Our target is the epsilon chain of ATP synthase, a small subunit of the enzyme's central stalk.

Here is its sequence: MAPITFHLDVVSAEKRIFSGRVETFQVTGSEGELGIFHGHTPLLSAIKPGMVRIVKQHGHEEFIYVSGGMVEVQPGTATVLADTAIRGEDLDAAKAEEAKRRAEEKIQNQHGDMDFAQAASELAKAIAQLRVIELTKKRR

And here is the 63-residue minibinder we start from: GFKLVNELQISEDKKFEVYENEKGDRIHALLRKDEEGYWNIYLYYKSADGKTKLEKLRVPANR

Computed backbone of the complex, before any changes:
Amino acid sequence: MAPITFHLDVVSAEKRIFSGRVETFQVTGSEGELGIFHGHTPLLSAIKPGMVRIVKQHGHEEFIYVSGGMVEVQPGTATVLADTAIRGEDLDAAKAEEAKRRAEEKIQNQHGDMDFAQAASELAKAIAQLRVIELTKKRR
Amino acid sequence: GFKLVNELQISEDKKFEVYENEKGDRIHALLRKDEEGYWNIYLYYKSADGKTKLEKLRVPANR
Repeated sequence: MAPITFHLDVVSAEKRIFSGRVETFQVTGSEGELGIFHGHTPLLSAIKPGMVRIVKQHGHEEFIYVSGGMVEVQPGTATVLADTAIRGEDLDAAKAEEAKRRAEEKIQNQHGDMDFAQAASELAKAIAQLRVIELTKKRR
Repeated sequence: GFKLVNELQISEDKKFEVYENEKGDRIHALLRKDEEGYWNIYLYYKSADGKTKLEKLRVPANR
């Protein structure tokens, strides 16, 4: 029996990154990883820097980096609204590695709470981007 | 104050708006019209220093 699909929109401030039928998707919510499938109860959650893993019809995967935002789930439809969203094939590995290195240097050289929090946030985003790049290369 | 910096009509019943102020605080708004004729408005607030807040409003649509 084929998996039941539902509609997913992934949008950023500038554009629609994904729109289509999916079997499932996963996203990092504020309180933990969220796996969304057909029949999931209505949900509203903030999301953390991480990825949206999308499983389309026939099991094909897509990976999208998101910097934060929210996810809204309703019967038959879900929407991921992101501050910034970039598909895995559009991410620049050299740029992400450089961002990681810069954030690590700031952490080593920072003593204030606000400066550390900013640098830690930038590090988390860079690490998430690198993971999305890796998974995009390995996807089915 | 907050100014509209982007908007996207996702479907007939669903719209996305982004507001930003001088400090870099952002409000992401999803507006979804339900079967009863109300707009469900989901607000994701992100301050420039990284604090976040979610709010939901439900208001009647104009006739």

The site is a face of beta strands with loops at its edges. On the strands, the target offers nonpolar side chains, including Val11, Leu44, Met70 and Leu81, alongside the acidic Glu72. Its loops contribute the stretch from Ala13 to Arg16, as well as Gly69 and Asp83. The binder meets this surface with strands of its own.

We compare each mutant with the parent, meaning the best design up to that point. Every structure and every effect on binding comes from a computer model's assessment of the interface, and none is measured.

## Mutant 1: Asn6 to Arg, Leu8 to Ile

We begin on the binder's first strand, changing Asn6 to Arg and Leu8 to Ile. Asn6 hydrogen-bonds to the backbone of target Ala13, while Leu8 rests against target Val11 and Arg16.

The pair is predicted to impair binding. The model cannot place this mutant reliably, so we have no new contacts to read. Arginine may be awkwardly long here, but we cannot separate its effect from the isoleucine's.

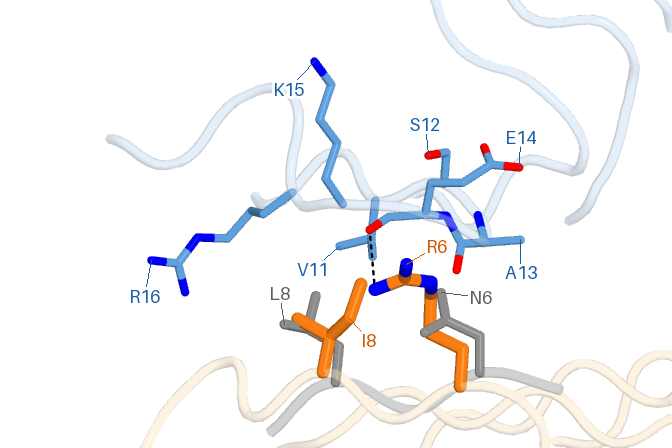
Asn6 to Arg and Leu8 to Ile beside target Val11 through Arg16, with old side chains in gray, new ones in orange and target residues in blue. In every panel, a dashed line is a polar contact in that particular model; the discussion ignores those that don't recur across predictions.

## Mutant 2: Arg32 to His, Leu54 to Phe

Next come Arg32 to His and Leu54 to Phe. Arg32, on the third strand, forms a salt bridge with target Glu72 and touches Gln74. Leu54, on the fifth, nestles among target Leu44, Ser45, Ala46 and Met70.

The prediction is impaired binding, with no dependable bound structure. Histidine is shorter than arginine and mostly uncharged, and phenylalanine is bulkier than leucine, so either a lost salt bridge or crowding could be responsible.

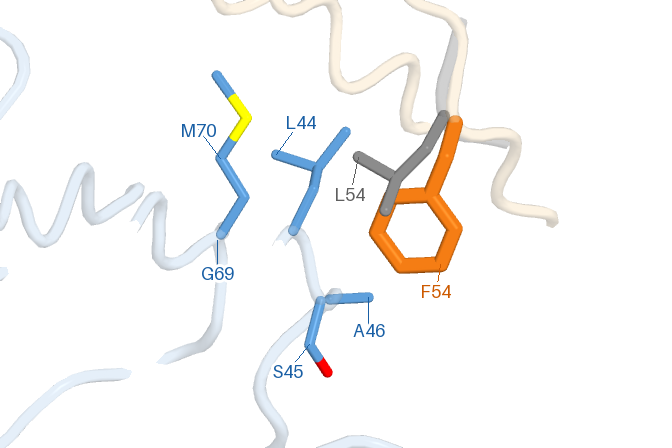
Leu54 to Phe, laid onto the parent's pose, near target Leu44, Ser45, Ala46 and Met70.

## Mutant 3: Leu30 to Ala, Tyr44 to Gln

In the middle of the binder's sheet, we change Leu30 to Ala and Tyr44 to Gln. Leu30, on the third strand, contacts target Glu72 and Leu81. Tyr44, on the fourth, lies over target Gly69 and Met70.

Together they are predicted to impair binding, and the binder's placement becomes uncertain. Both mutations remove nonpolar bulk, which may leave too little surface to hold the target.

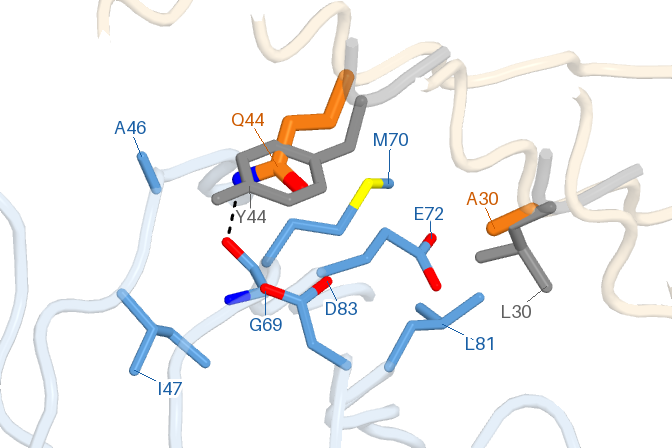
Leu30 to Ala and Tyr44 to Gln, with target residues including Gly69, Met70, Glu72 and Leu81.

## Mutant 4: Ile10 to His

Now take a single mutation on the first strand, Ile10 to His. The isoleucine side chain touches target Val11, and its backbone hydrogen-bonds to target Arg16.

Binding is predicted to be impaired, and no clear docking emerges. A polar ring is probably a poorer partner for valine in this arrangement.

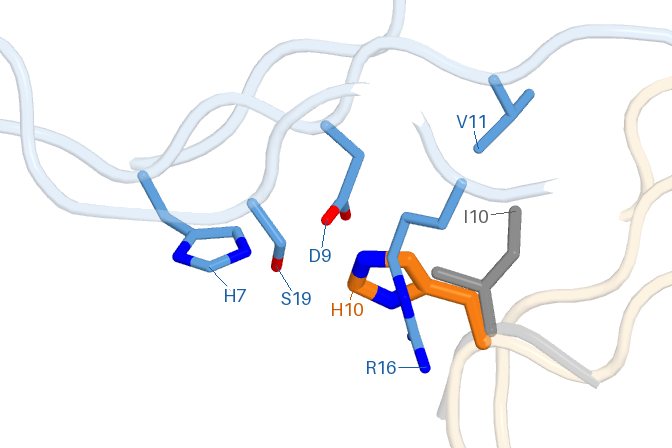
Ile10 to His, superimposed on the parent's pose, near target Asp9, Val11 and Arg16.

## Mutant 5: Tyr44 to Phe

What about removing just a hydroxyl group? Tyr44 to Phe keeps the ring that covers target Gly69 and Met70.

This is predicted to impair binding, leaving no trustworthy complex to inspect. The hydroxyl seems to matter in this parent, perhaps as a polar partner for nearby backbone, although the parent's contacts do not explain why.

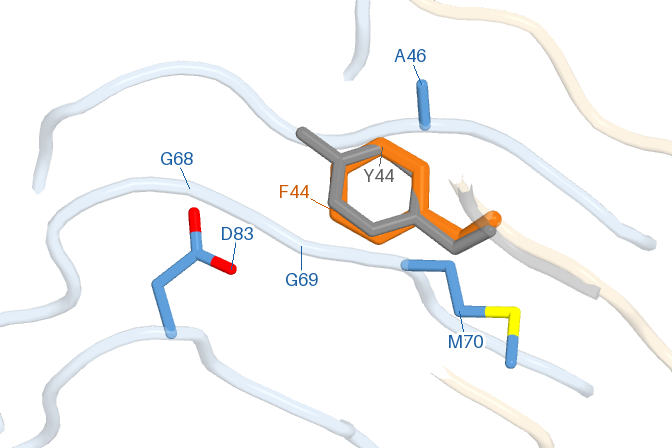
Tyr44 to Phe, placed in the parent's pose, beside target Gly68, Gly69 and Met70.

## Mutant 6: Leu8 to Ala

Leu8 to Ala trims the side chain that leans on target Val11 and Arg16 to a methyl group.

Predicted binding is essentially unchanged, and we keep the parent. Ala8 makes no consistent contact with the target, which suggests that the leucine's packing contributes little.

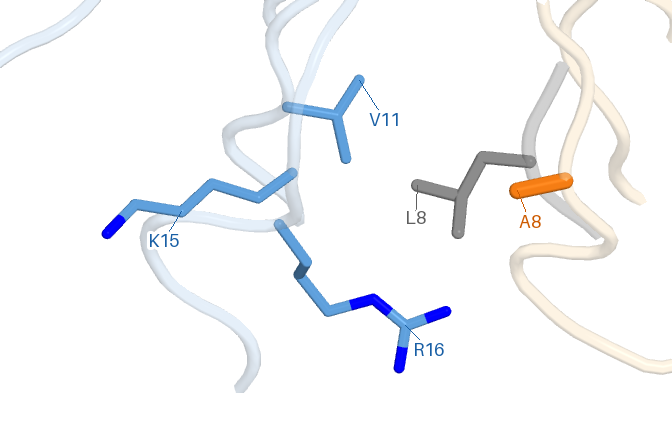
Leu8 to Ala, with target Val11, Lys15 and Arg16.

## Mutant 7: Asn6 to Leu, His28 to Val

Here two polar residues turn nonpolar: Asn6 to Leu and His28 to Val. Asn6 bonds to the backbone of target Ala13, and His28, on the third strand, hydrogen-bonds to target Asp83.

The model predicts impaired binding and finds no convincing orientation. Neither new side chain can form a hydrogen bond. That is a plausible cost, though we cannot assign it to either position.

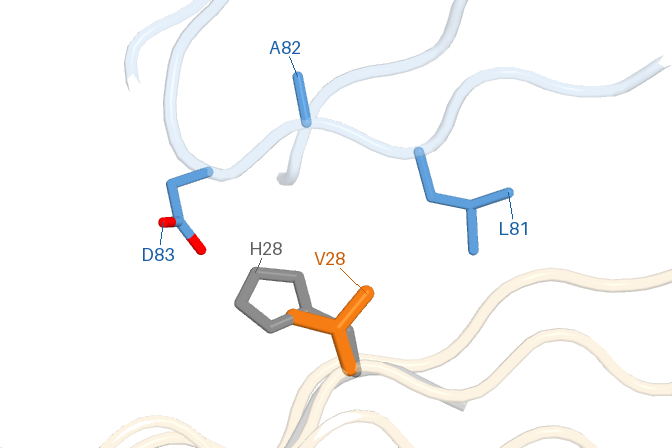
His28 to Val, laid onto the parent's pose, facing target Leu81, Ala82 and Asp83.

## Mutant 8: Leu8 to Gln, Tyr44 to Phe

This mutant combines Leu8 to Gln, at the contact with target Val11 and Arg16, and Tyr44 to Phe, over target Gly69 and Met70.

The combination is predicted to impair binding, and its contacts cannot be read reliably. Phe44 alone does the same in this parent, so it could account for the result without any effect from the glutamine.

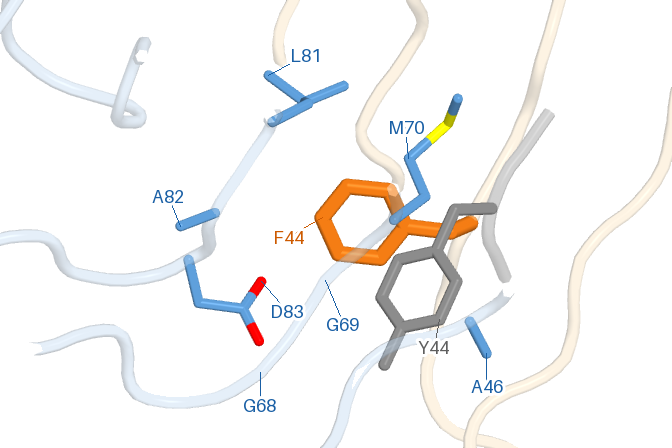
Tyr44 to Phe among target residues including Ala46, Gly69, Met70 and Asp83.

## Mutant 9: Ile10 to His, Leu30 to Phe

Now we pair Ile10 to His with Leu30 to Phe. In the parent, Ile10 meets target Val11 and Arg16, and Leu30 meets target Glu72 and Leu81.

Predicted binding stays about level, so the parent remains. The binder, however, sits differently: His10 touches target Ala46, and Phe30 lies against target Leu81, Ala82 and Asp83. Since His10 alone fares worse, the phenylalanine may compensate by supporting this other arrangement.

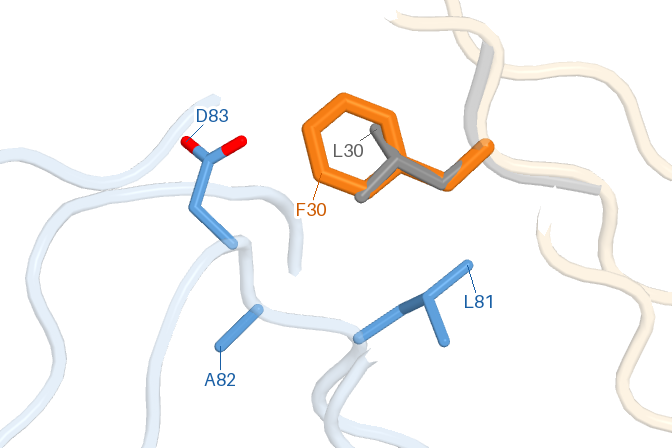
Leu30 to Phe near target Leu81, Ala82 and Asp83, with the parent laid onto the new pose.

## Mutant 10: Asn6 to His, Leu54 to Ala

Asn6 to His alters the partner of target Ala13, while Leu54 to Ala shortens the side chain lodged by target Leu44 and Met70.

Impaired binding is the prediction, without a well-defined complex. Alanine may leave a gap, and histidine may not reproduce asparagine's hydrogen-bond geometry. Either could contribute.

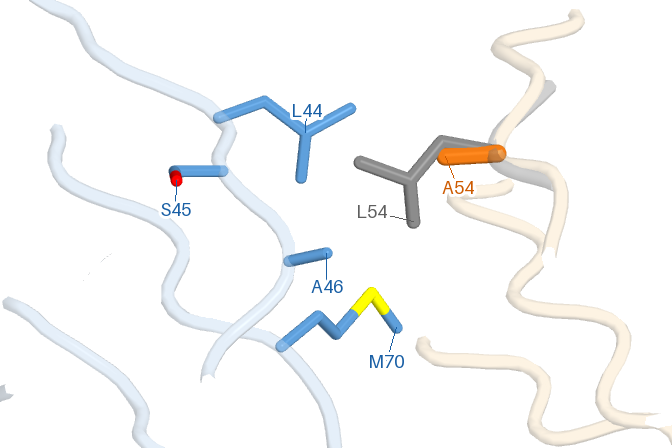
Leu54 to Ala, superimposed on the parent's pose, with target Leu44, Ser45, Ala46 and Met70.

## Mutant 11: Leu54 to Ser

Leu54 to Ser changes only the residue that packs against target Leu44, Ser45, Ala46 and Met70.

It is predicted to impair binding, and the model loses its confidence in where the binder sits. This time the position is isolated, and the likely reason is that a small polar side chain cannot cover this largely nonpolar patch.

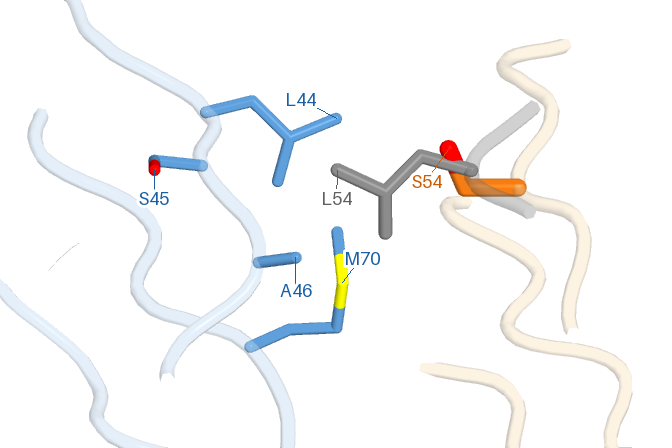
Leu54 to Ser opposite target Leu44, Ser45, Ala46 and Met70.

## Mutant 12: Leu8 to Asp, His28 to Leu

Consider Leu8 to Asp with His28 to Leu. Leu8 touches target Val11 and Arg16, and His28 hydrogen-bonds to target Asp83.

This pair is predicted to improve binding greatly, and the mutant becomes our parent. Asp8 forms a salt bridge with target Arg16, while Leu28 spreads across target Leu81, Ala82 and Asp83. Elsewhere, binder Arg32 adds packing against target Glu72, and binder Tyr44 loses touch with target Met70. Charge pairing and broader nonpolar contact are both reasonable explanations, and neither mutation is tested alone.

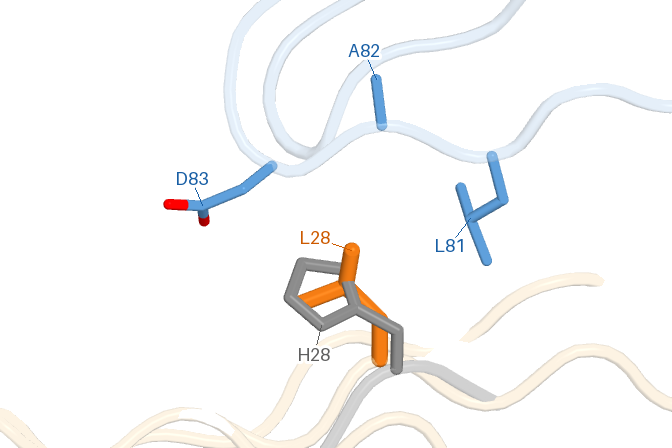
His28 to Leu beside target Leu81, Ala82 and Asp83.

## Mutant 13: Leu30 to Asn, Leu54 to Ile

With Asp8 and Leu28 in place, we change Leu30 to Asn and Leu54 to Ile. In this parent, Leu30 contacts target Met70, Glu72 and Thr79, and Leu54 still covers target Leu44 through Ala46 and Met70.

Binding is predicted to be severely impaired, and no reliable placement remains. Asparagine may bury a polar amide without a partner, and isoleucine, which branches closer to the backbone, may fit less well than leucine. We cannot divide the loss between them.

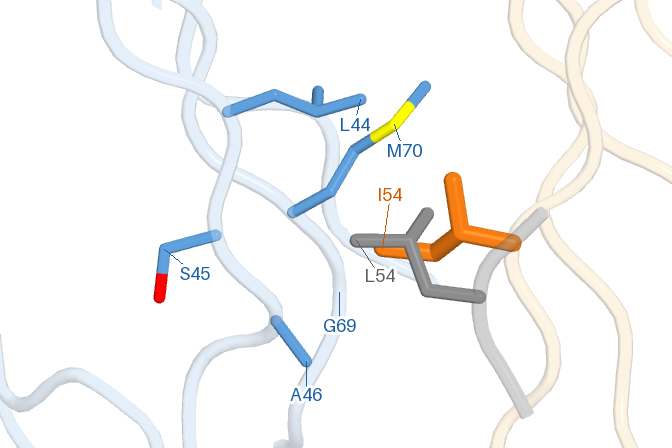
Leu54 to Ile, with target Leu44, Ser45, Ala46, Gly69 and Met70.

## Mutant 14: Arg32 to Gln

Arg32 to Gln neutralizes the side chain that forms a salt bridge with target Glu72 and lies along Gln74.

The mutation is predicted to impair binding. Gln32 only grazes target Glu72, Gln74 and Thr79. Binder Asn6 gains a hydrogen bond to the backbone of target Glu14, and binder Ile10 gains packing against target Arg16, but these apparently cannot replace arginine's charge and reach.

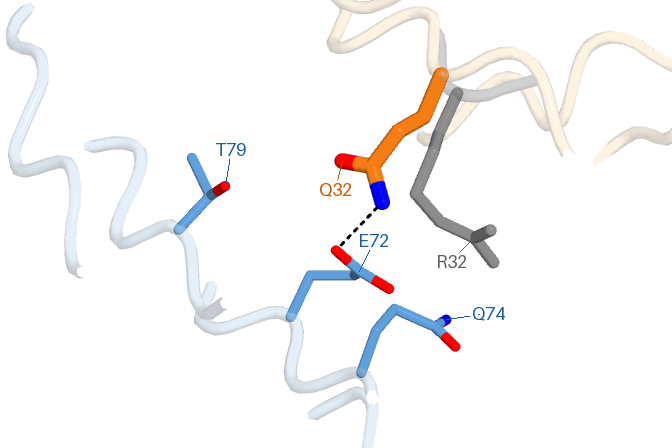
Arg32 to Gln near target Glu72, Gln74 and Thr79.

## Mutant 15: Asn6 to Arg, Tyr42 to Pro

Next we have Asn6 to Arg and Tyr42 to Pro. Asn6 bonds to the backbone of target Ala13. Tyr42, on the fourth strand, lies against target Leu44, Met70 and Glu72, and hydrogen-bonds to that glutamate.

The model predicts that these impair binding. Arg6 bonds to the backbone of target Ser12 and Glu14 and touches Lys15. Pro42 keeps target Leu44 and Met70 but loses Glu72. That loss may matter, as may proline's poor fit in a strand, although the arginine could share responsibility.

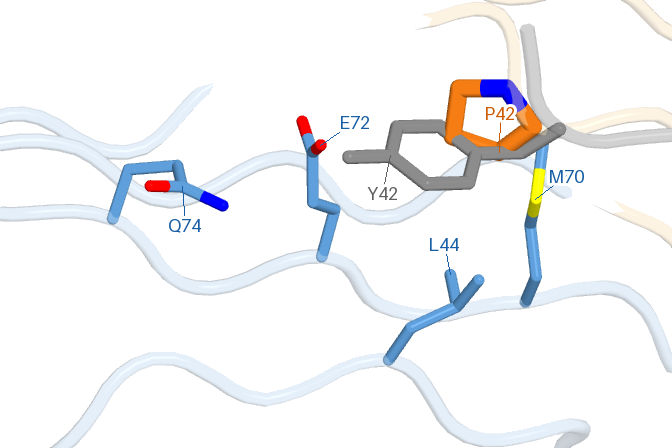
Tyr42 to Pro, with target Leu44, Met70, Glu72 and Gln74.

## Mutant 16: Asp8 to Ile, Tyr44 to Gln

Here the mutations are Asp8 to Ile and Tyr44 to Gln. Asp8 pairs with target Arg16, while Tyr44 rests on target Gly69 and hydrogen-bonds to its backbone.

They are predicted to improve binding, and both go into the new parent. Ile8 contacts target Val11, Glu14 and Lys15. Gln44 stays on target Gly69 and bonds to the backbone of Met70. Among other shifts, binder Lys14 moves its salt bridge from target Asp9 to Glu72.

Perhaps packing along the loop replaces the lost charge pair while glutamine preserves a backbone hydrogen bond. Notice that Ile8 and Gln44 each appear in an earlier, lower-ranked mutant. A pair's outcome is no verdict on each member.

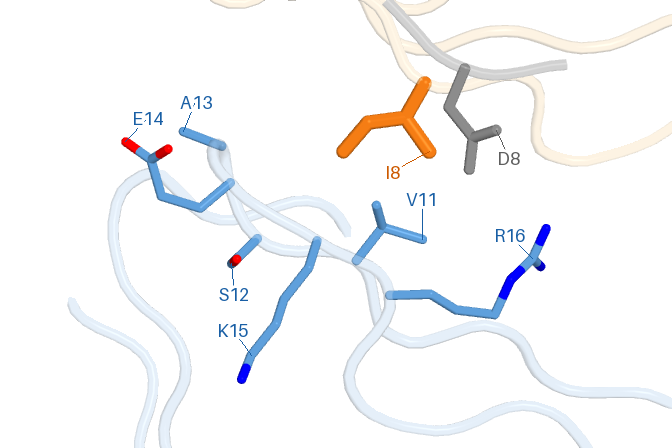
Asp8 to Ile alongside target Val11 through Arg16.

## Mutant 17: Phe16 to Ala

On the binder's second strand, Phe16 to Ala removes a ring that contacts target Val11, Ser12, Ala13 and Leu81.

Binding is predicted to improve, so this becomes the parent. Ala16 touches only target Leu81. Binder Asn6 gains a bond to the backbone of target Glu14, binder Leu30 trades target Leu81 for Met70 and Thr79, and binder Gln44 loses its bond to target Met70. One reading is that removing the bulky ring lets the surrounding residues settle more comfortably.

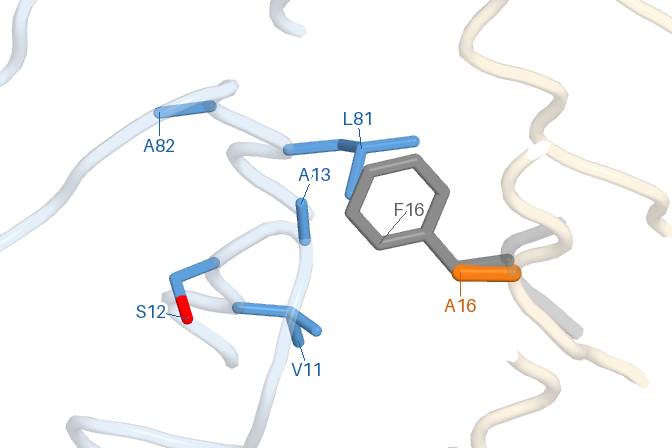
Phe16 to Ala, with target Val11, Ser12, Ala13, Leu81 and Ala82.

## Mutant 18: Tyr42 to Leu, Gln44 to Phe

On the fourth strand, we change Tyr42 to Leu and Gln44 to Phe. Tyr42 covers target Leu44 and Met70 and hydrogen-bonds to Glu72, while Gln44 now bonds to the backbone of target Gly69.

The predicted effect is roughly neutral, and the parent stands. Leu42 keeps the tyrosine's neighbors, Phe44 lies against target Ala46, Gly68 and Gly69, and binder Leu28 regains target Leu81. Added packing may offset the lost hydrogen bonds. Compared with mutant 5, this suggests that the effect of Phe44 depends on its surroundings.

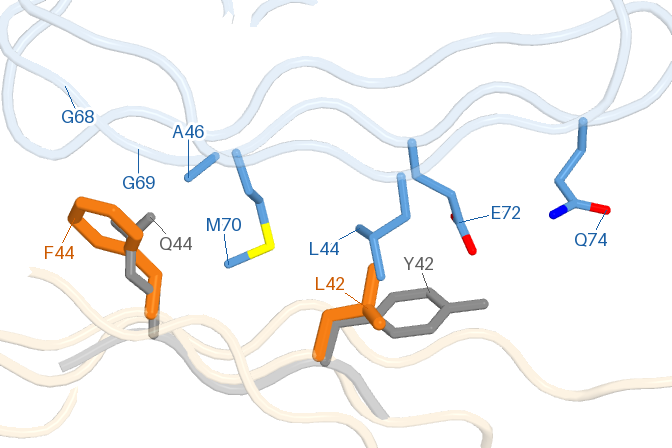
Tyr42 to Leu and Gln44 to Phe, with target residues including Leu44, Ala46, Gly69, Met70 and Glu72.

## What this target wants

The best design overall is mutant 17, which is predicted to bind far better than the start and has a confidently modelled interface. Its net changes are Leu8 to Ile, Phe16 to Ala, His28 to Leu and Tyr44 to Gln.

Here is its sequence: GFKLVNEIQISEDKKAEVYENEKGDRILALLRKDEEGYWNIYLQYKSADGKTKLEKLRVPANR

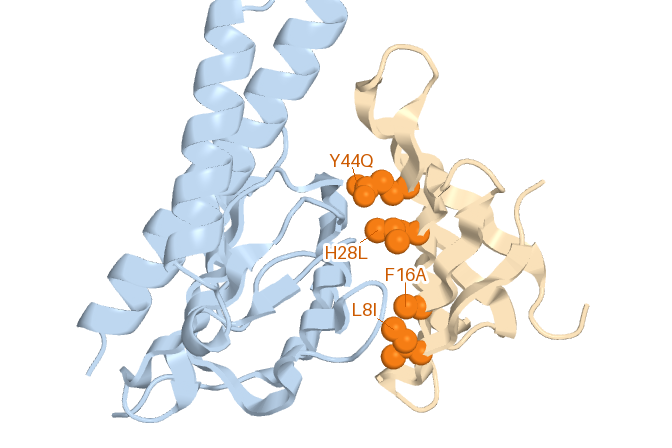
The whole final complex, with the target in pale blue, the binder in pale orange and the side chains that differ from the start as orange spheres.

So what should we take away? The predictions favor a nonpolar center of moderate bulk. Binder Leu54 covers the patch around target Leu44 and Met70, binder Leu30 spans target Met70, Glu72 and Thr79, and alanine is preferred to phenylalanine at binder position 16. Binder Leu28, against target Asp83, and binder Ile8, against target Val11 and the adjoining loop, are also favored, though each arrives with a second mutation.

Around that center, the predictions favor polar groups with partners. The clearest case is binder Arg32, whose long, positive side chain reaches target Glu72, joined there by binder Lys14 and Tyr42. Binder Arg26 pairs with target Asp83. The amides of binder Asn6 and Gln44 bond to the backbone of the target's loops, and binder Ile10 combines packing on target Val11 with a backbone bond to target Arg16. Binder positions 42 and 44 allow some freedom, since leucine and phenylalanine together do about as well.

The predictions argue against a small polar residue at binder position 54, against losing the arginine at 32 and, in the starting design, against histidine at 10 or phenylalanine at 44 as lone changes. With less certainty, because the evidence comes from paired mutations, they also favor keeping Asn6, keeping position 30 nonpolar and no smaller than leucine, and keeping proline out of the strand at position 42.